Nanobody replacements against Tail protein

The target is Tail protein: MLMTNKIPKDQLIAVAESFAGVSRFADACYRYYYYHDQASRDYLLSSLAVEFAEYLTKIPTKHHQPIINTALIEISYPQKNLSRSTFCAKERACCMGISRRQYYNLHAGEAIDNIIGNITGIAKVVAGKVREQLGINLKLGY

The starting binder is a nanobody, numbered sequentially along its chain: QVQLQESGGGLVQAGGSLRLSCAASGSNVPHGPMGWYRQAPGKQREFVAISSGRNKFYAGSVKGRFTISRDNAKNTVYLQMNSLEPEDTAVYYCNVEAGRREYWGQGTQVTVSA

Modelled complex:
């Protein structure tokens, strides 16, 4: 993605709060990724059965919440501008409360990567739409 | 290790259609969101469409004209572009995200003549 966002944080928050009409899931991705909004975090955790189901199909249900939670923790970590910023298997397994062996046996890494990519990709798209709307509002004088 | 290969670009008259394809290949093919960006000469790369799980998103300028679809079995994403306009002229890039990593294709040229 070309560029860090130049729009002041308070304008981004204000526009996001008025961003009615995008799906609740997309809004939660945006608010959590950029602002660590707690309600959005709770919504993402509750989205298992619908939004994340395809990433969890082969994983026992008892591990679904730990996987989502682990993905959310990794997203919140301030390393996103490094060339890659991925927790290692040991860190992820620890977050899930399981052994490294079990982490590999479950293929948990793929699930976590897919969920992170899903949330991150959607958040960036929503940020682009917010920026576009701000440009339209300035052009119209409102 | 992951390679993204775009195809389907070309020259088309205004009002025409093209279908772009992007196939992911390699030994560790990501299953994250796949999407399309474009860059016109002298402009910054801009978002076009993304398919992420059951969600699809479009740039406002292409909504209603472009349709993204995905074949998960082939790790391929498609962009059906209808009612093309000269302003759609750009290099179109495929993108996939997995974890906090991004993968990009080499791009395919789309040129729409008046």
């Amino acid at each position: 993605m070309l560029m860090t966002n130049k729009i002041p944080k308070d304008q981004l928050i204000a526009v996001a709060e008025s961003f009615a009409g995008v799906s609740r899931f997309a809004d939660a991705c945006y608010r959590y990724y950029y602002y660590h909004d707690q309600a959005s975090r709770d919504y993402l955790l509750s989205s298992l059965a619908v939004e994340f189901a395809e990433y969890l199909t082969k994983i026992p249900t008892k591990h679904h919440q730990p996987i989502i939670n682990t993905a959310l923790i990794e997203i919140s970590y301030p390393q996103k501008n490094l060339s890659r910023s991925t927790f290692c298997a040991k860190e992820r397994a620890c977050c899930m409360g399981i052994s490294r062996r079990q982490y590999y046996n479950l293929h948990a890494g793929e699930a976590i990567d897919n969920i992170i990519g899903n949330i991150t990709g959607i958040a960036k798209v929503v940020a682009g739409k917010v920026r576009e709307q701000l440009g339209i509002n300035l052009k119209l004088g409102y | 290790q992951v390679q993204l290969q775009e195809s389907g670009g070309g020259l088309v008259q205004a009002g025409g259609s093209l279908r772009l394809s992007c196939a992911a290949s390699g030994s560790n093919v990501p299953h994250g969101p796949m999407g399309w960006y474009r860059q016109a000469p002298g402009k910054q790369r801009e978002f076009v469409a993304i398919s992420s799980g059951r969600n699809k998103f479009y740039a406002g300028s292409v909504k209603g004209r472009f349709t993204i679809s995905r074949d998960n079995a082939k790790n391929t994403v498609y962009l059906q572009m209808n009612s093309l306009e000269p302003e759609d002229t750009a290099v179109y890039y495929c993108n996939v995200e997995a974890g906090r990593r991004e993968y990009w294709g080499q791009g395919t040229q789309v040129t729409v003549s008046a």

Every structure and outcome described here comes from computation, and no affinity has been measured.

1. Mutant I50R gives a predicted gain in affinity over the starting design. In the binder's CDR2, Ile50 lies against Gly121 and Val125 of a target helix, and arginine keeps both contacts, presumably through the hydrocarbon part of its side chain. Elsewhere, binder Arg100 gains contact with target Glu74. The new charge has no evident partner, so the contacts explain the gain only in part. This mutant becomes the baseline, the design to which further replacements are made.

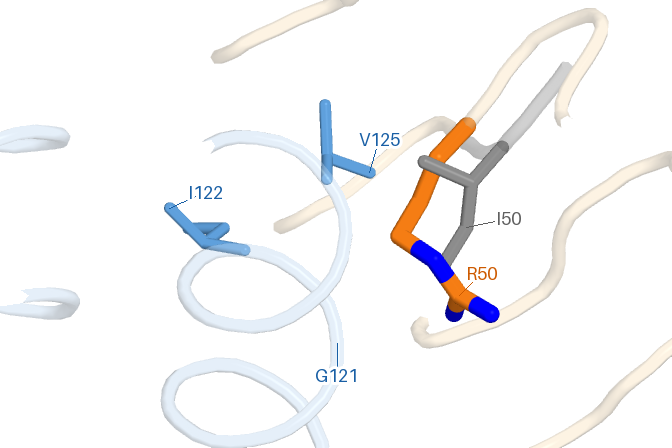
I50R beside target Gly121, Ile122 and Val125, with the old side chain in gray, the new one in orange and target residues in blue. Throughout, dashed lines are the polar contacts of just the one model drawn; some don't hold up in repeat predictions, and the text doesn't count them.

2. E97Y is expected to weaken binding greatly. In CDR3 of the baseline, Glu97 rests on target Gly117 and forms a salt bridge with target Lys124. The mutant cannot be placed reliably on the target, so its contacts are unknown. Tyrosine lacks the negative charge that complements the lysine, and its ring may be too bulky so close to the helix. Glu97 stays.

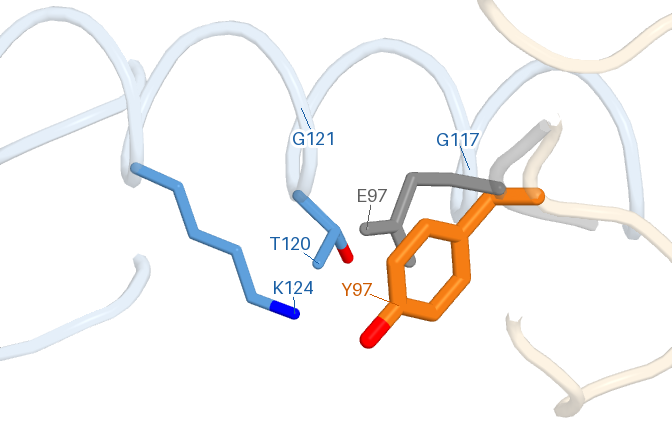
E97Y overlaid on the baseline pose, with target Gly117, Thr120, Gly121 and Lys124.

3. Introducing F57D into the binder sharply decreases its predicted affinity. Phe57, in CDR2, covers a nonpolar patch made of target Ala26, Ile122 and Val125. With aspartate, no dependable complex emerges. The likely cause is twofold: the broad surface of the ring is gone, and a carboxylate would have to shed water against side chains that offer it no hydrogen bonds. The replacement is dropped.

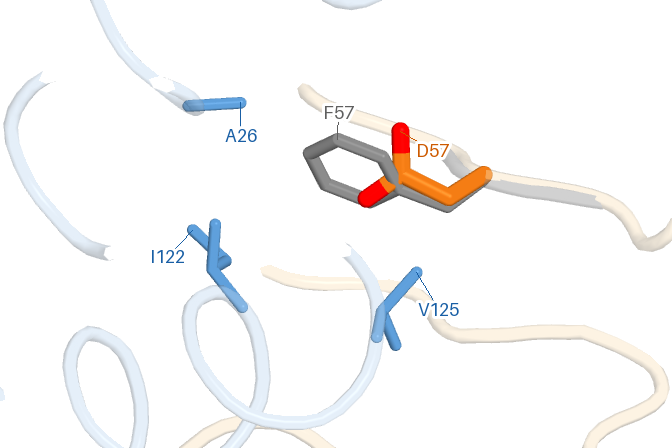
F57D overlaid on the baseline pose, with target Ala26, Ile122 and Val125.

4. For mutant R54Y, predicted affinity is about level with the baseline. Arg54 of CDR2 forms a salt bridge with target Glu51, whereas tyrosine only grazes target Val50, Glu51, Ala53 and Glu54. Giving up the ion pair costs little, perhaps because water competes for both charges. The baseline keeps arginine.

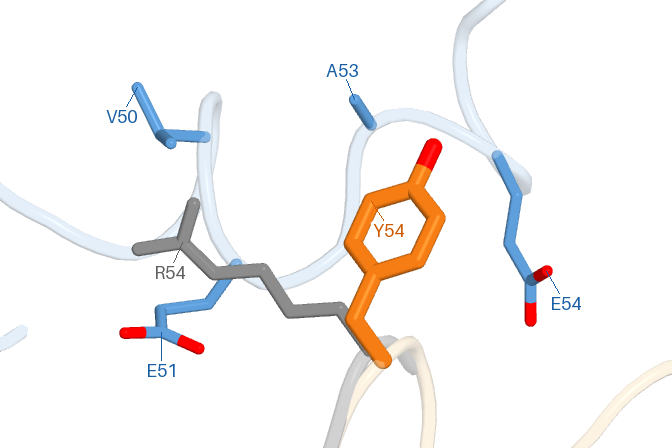
R54Y near target Val50, Glu51, Ala53 and Glu54.

5. Computed against the baseline, A98H favors binding. Ala98 in CDR3 scarcely reaches target Asp113 and Gly117, but the larger histidine settles against Asp113. Its neighbors also engage further: binder Glu97 now lies against target Thr120 and Lys124, and binder Arg100 adds a hydrogen bond to the backbone of target Ile75. The ring plausibly fills unused space and helps seat the loop. The baseline becomes I50R+A98H.

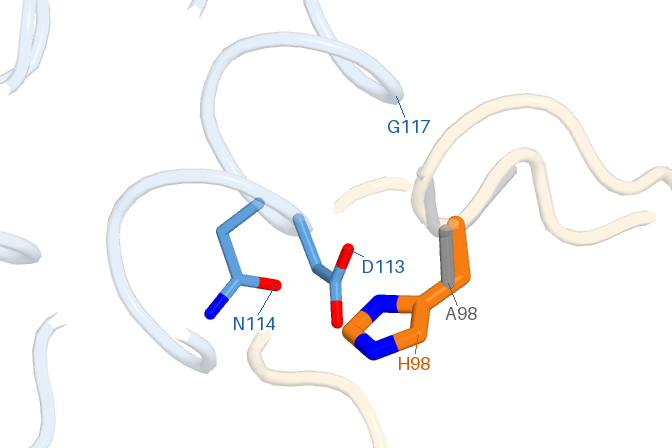
A98H beside target Asp113, Asn114 and Gly117.

6. Mutant G99D shows a large predicted loss of affinity. Gly99 of CDR3 makes a backbone-to-backbone hydrogen bond with target Asp113, an interaction that requires the two chains to approach closely. The mutant yields no trustworthy binding arrangement. Aspartate probably adds both bulk and negative charge next to an acidic residue, and it restricts the backbone more than glycine does. Gly99 is retained.

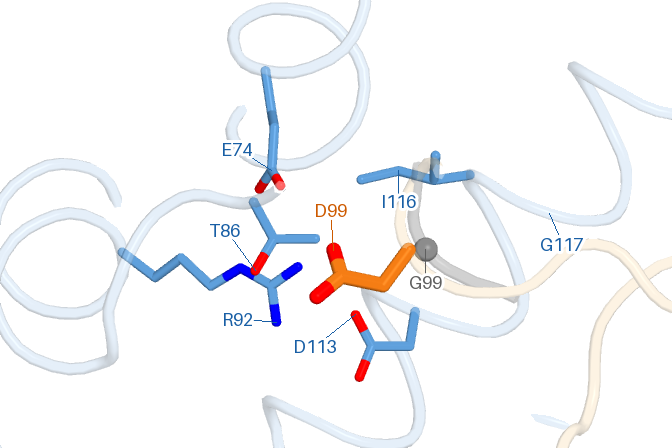
G99D overlaid on the baseline pose, with target Glu74, Thr86, Arg92, Asp113, Ile116 and Gly117.

7. R50H is expected to leave binding much as it is. Histidine touches target Gly121 and Val125, just as arginine does. Nearby, the backbone hydrogen bond of binder Gly53 shifts from target Asn118 to target Tyr55, binder Arg54 gains contact with target Val50 and Glu51, and binder Glu97 loses target Thr120. Since histidine is usually neutral, a full positive charge seems unnecessary here. Both residues are more polar than the original isoleucine, though the contacts do not show why that should help. Arg50 remains.

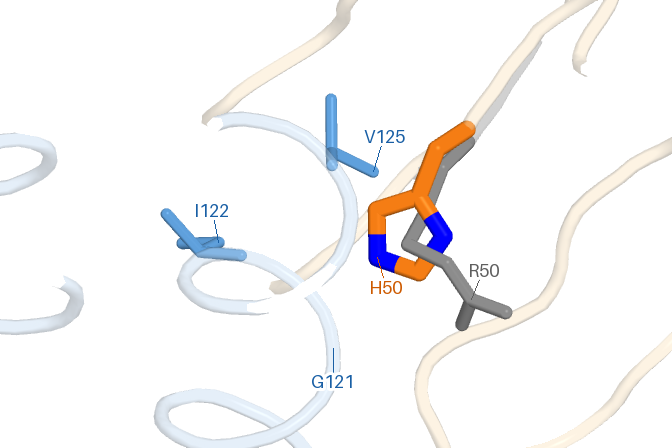
R50H beside target Gly121, Ile122 and Val125.

8. Introducing R54H leaves the predicted affinity essentially unchanged. In place of arginine's salt bridge to target Glu51, histidine lies against that residue and hydrogen bonds to both its side chain and its backbone. These additional interactions bring no evident advantage. Together with the tyrosine result, this suggests a position that tolerates quite different ways of meeting the target. The baseline is unaltered.

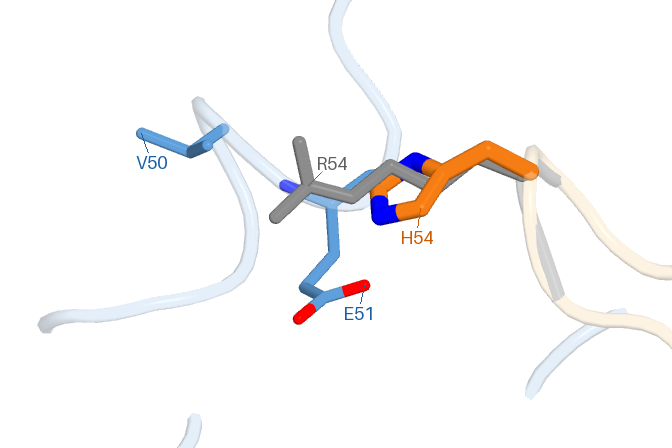
R54H near target Val50 and Glu51.

9. For mutant N28S, the affinity prediction is flat. Asn28 in CDR1 only brushes target Asp113, and the shorter serine makes no lasting contact. Binder His98 gains a hydrogen bond to target Asn114, while framework Arg70 of the binder loses its salt bridge to target Glu54. These changes may offset each other, or each may matter little. Asn28 is kept.

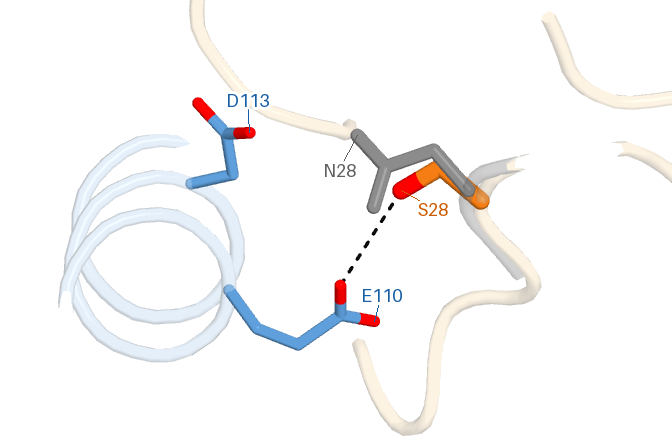
N28S near target Glu110 and Asp113.

10. In the computed comparison with the baseline, R101N is neutral for binding. Arg101 of CDR3 touches and hydrogen bonds to Ser85 in a target loop, while asparagine has no persistent partner. Binder Ser52 gains a hydrogen bond to the backbone of target Asn118, and binder Arg100 loses the one to target Ile75. The reach of Arg101 appears dispensable, but the replacement offers no advantage and is not carried forward.

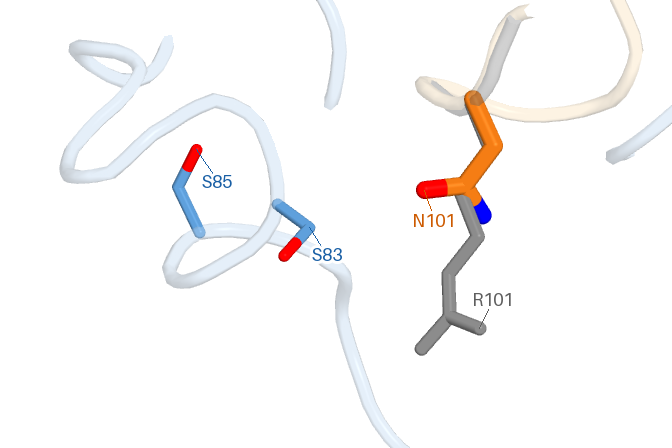
R101N near target Ser83 and Ser85.

11. Mutant S51T roughly matches the baseline in predicted affinity. Position 51 lies in CDR2 between two binder residues that touch the target, yet neither serine nor threonine makes a sustained contact there. The extra methyl group apparently has nothing to engage and does not disturb its neighbors. Ser51 stays.

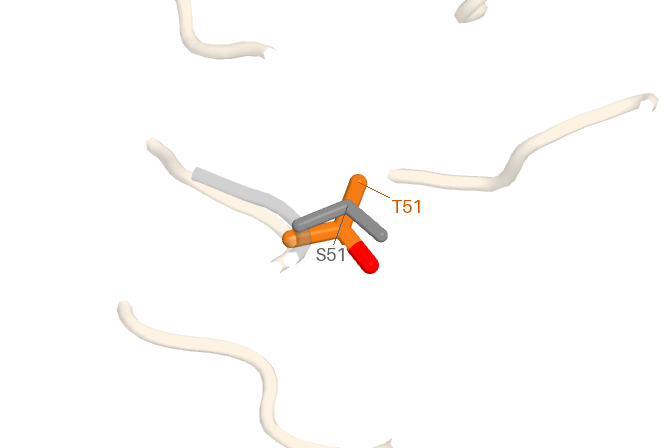
S51T, with no target residue close enough to be drawn.

12. H98F is expected to improve binding. Histidine at this CDR3 position lies against target Asp113, and phenylalanine extends the contact to target Asn114. Although both target residues are polar, their backbone and methylene groups can support a nonpolar ring. The progression from alanine through histidine to phenylalanine suggests that covering this stretch of helix matters more than offering it hydrogen bonds. The baseline becomes I50R+A98F, relative to the start.

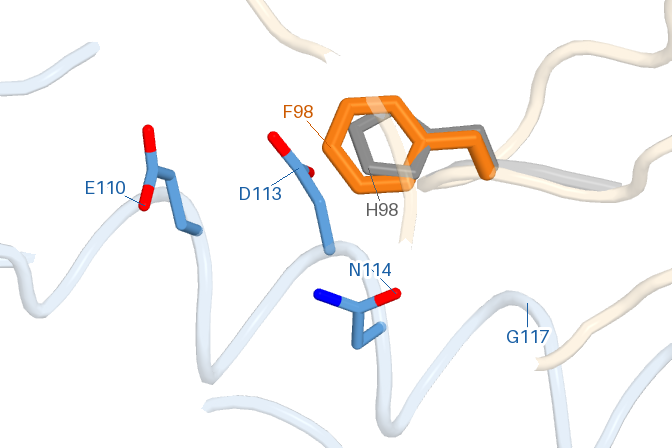
H98F beside target Glu110, Asp113, Asn114 and Gly117.

13. Introducing F98R into the binder decreases its predicted affinity. Arginine keeps the contact with target Asp113 but loses that with target Asn114. A positive charge might seem well suited to the aspartate, yet no salt bridge appears. A flexible, strongly hydrated side chain probably covers this surface less effectively than a rigid ring. Phe98 is retained.

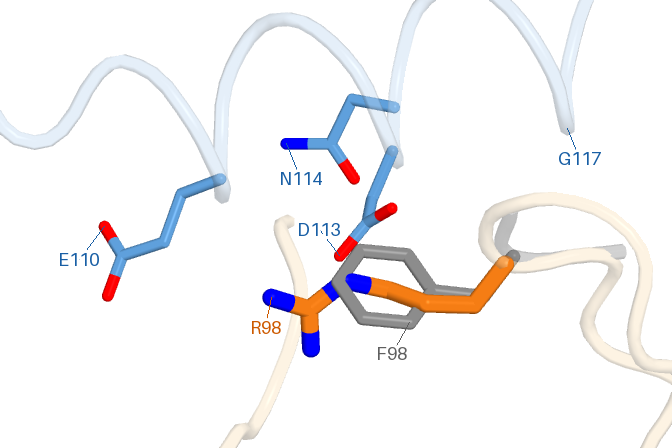
F98R beside target Glu110, Asp113, Asn114 and Gly117.

14. For mutant P33R, predicted affinity falls steeply. Pro33 of CDR1 sits against target Gly117 and Asn118, where the glycine's lack of a side chain lets the binder come close to the helix. No convincing complex is obtained with arginine. Its long, charged side chain is probably hard to accommodate, and the loop may also miss the rigidity of proline. Pro33 stays.

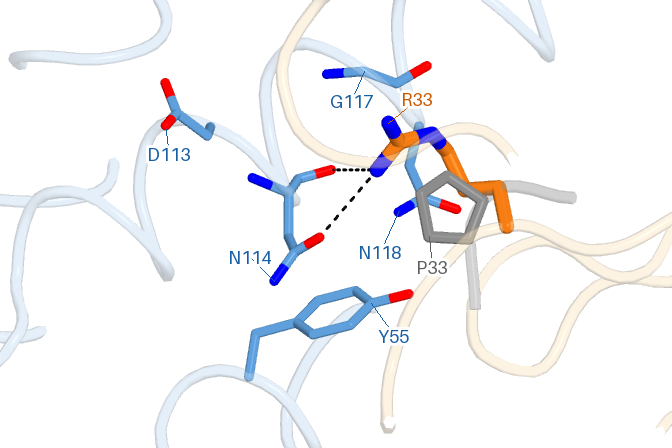
P33R with target Tyr55, Asp113, Asn114, Gly117 and Asn118.

15. Computed against the baseline, S52L is strongly unfavorable for binding. Ser52 in CDR2 hydrogen bonds to target Asn118 and fits against both that residue and target Ile122. With leucine, the binder's position on the target becomes uncertain. The replacement removes a hydroxyl and adds a branched side chain at a likely tight spot, and this mutant alone cannot separate the two effects. It is discarded.

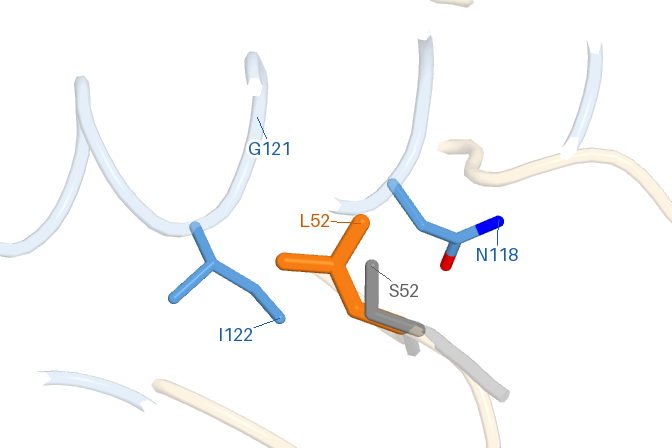
S52L with target Asn118, Gly121 and Ile122.

16. Mutant S52A is predicted to bind about as well as the baseline. Alanine gives up the hydrogen bond to target Asn118 but still touches Asn118 and Ile122. The hydroxyl therefore seems dispensable, which points to excess bulk as the problem with leucine. The baseline keeps serine.

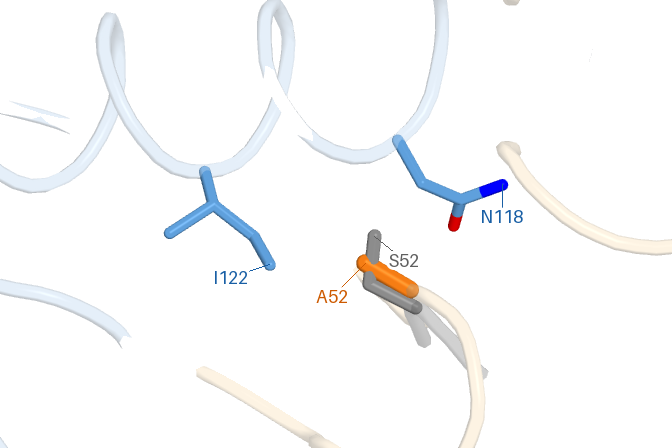
S52A beside target Asn118 and Ile122.

17. G53K is expected to weaken binding severely. Gly53 of CDR2 hydrogen bonds through its backbone to target Asn118, and the lysine mutant finds no reliable placement. Although the acidic target residues Glu51 and Glu54 are nearby, a long side chain may have no room to reach them, or the loop may need a conformation that favors glycine. Gly53 is retained.

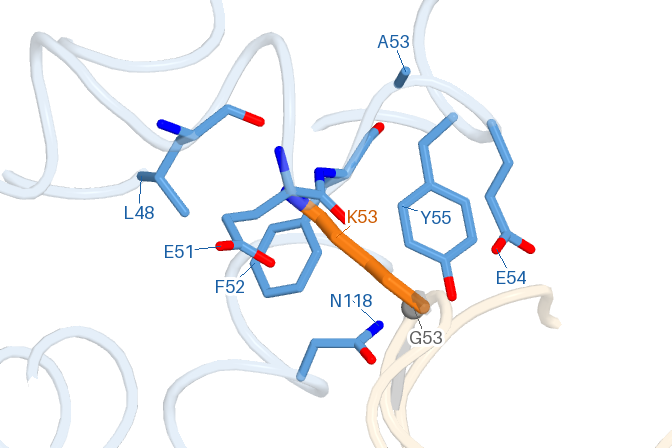
G53K overlaid on the baseline pose, with target Glu51, Phe52, Glu54, Tyr55 and Asn118.

18. Introducing G99D, now into the baseline carrying Phe98, again greatly decreases predicted affinity. This time the contacts can be read. Aspartate preserves glycine's backbone hydrogen bond with target Asp113, touches target Ser85 and Asp113, and forms a salt bridge with target Arg92. Binder Arg100 also gains contact with target Tyr33 and Ile116. However, the new carboxylate sits close to target Glu74 and Asp113, and repulsion between these like charges plausibly outweighs the added interactions. Gly99 stays.

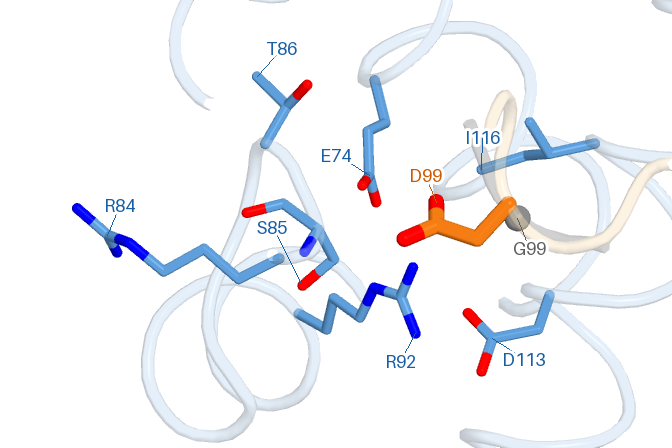
G99D among target Glu74, Ser85, Arg92, Asp113 and Ile116.

The best design overall is I50R+A98F, which has a confidently modelled interface and is predicted to bind far better than the starting nanobody.

Its sequence is: QVQLQESGGGLVQAGGSLRLSCAASGSNVPHGPMGWYRQAPGKQREFVARSSGRNKFYAGSVKGRFTISRDNAKNTVYLQMNSLEPEDTAVYYCNVEFGRREYWGQGTQVTVSA

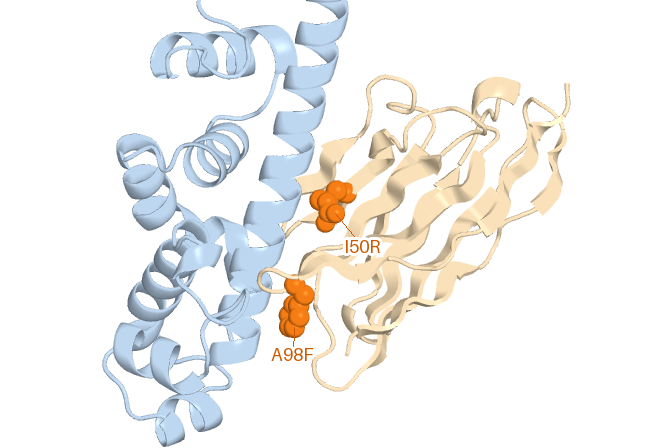
The final complex, with the target in pale blue, the binder in pale orange and the side chains that differ from the start as orange spheres.

The predictions favor a binder that fits closely along the target helix from Asp113 to Val125. They support an aromatic ring at binder position 98, with phenylalanine the best of those tried, covering target Asp113 and Asn114. Binder Phe57 supplies a large nonpolar surface for target Ala26, Ile122 and Val125, and binder Glu97 supplies a negative charge for target Lys124. At binder position 50, over target Gly121 and Val125, arginine is preferred to isoleucine and histidine does about as well.

Where the chains come closest, the predictions favor compact binder residues: proline at 33, serine or alanine at 52, and glycine at 53 and 99. Binder positions 28, 51, 54 and 101 tolerate the replacements tried, with no predicted benefit. The final model also has binder Arg100 hydrogen bonding to the backbone of target Glu74 and Tyr77, and binder Glu102 pairing with target Lys124, but neither position is tested by replacement.

The changes to avoid, on these predictions, are added bulk at the close contacts, a charged residue in place of either of those phenylalanines, a bulky neutral ring in place of binder Glu97, and an acidic side chain between target Glu74 and Asp113, even when it gains a salt bridge of its own.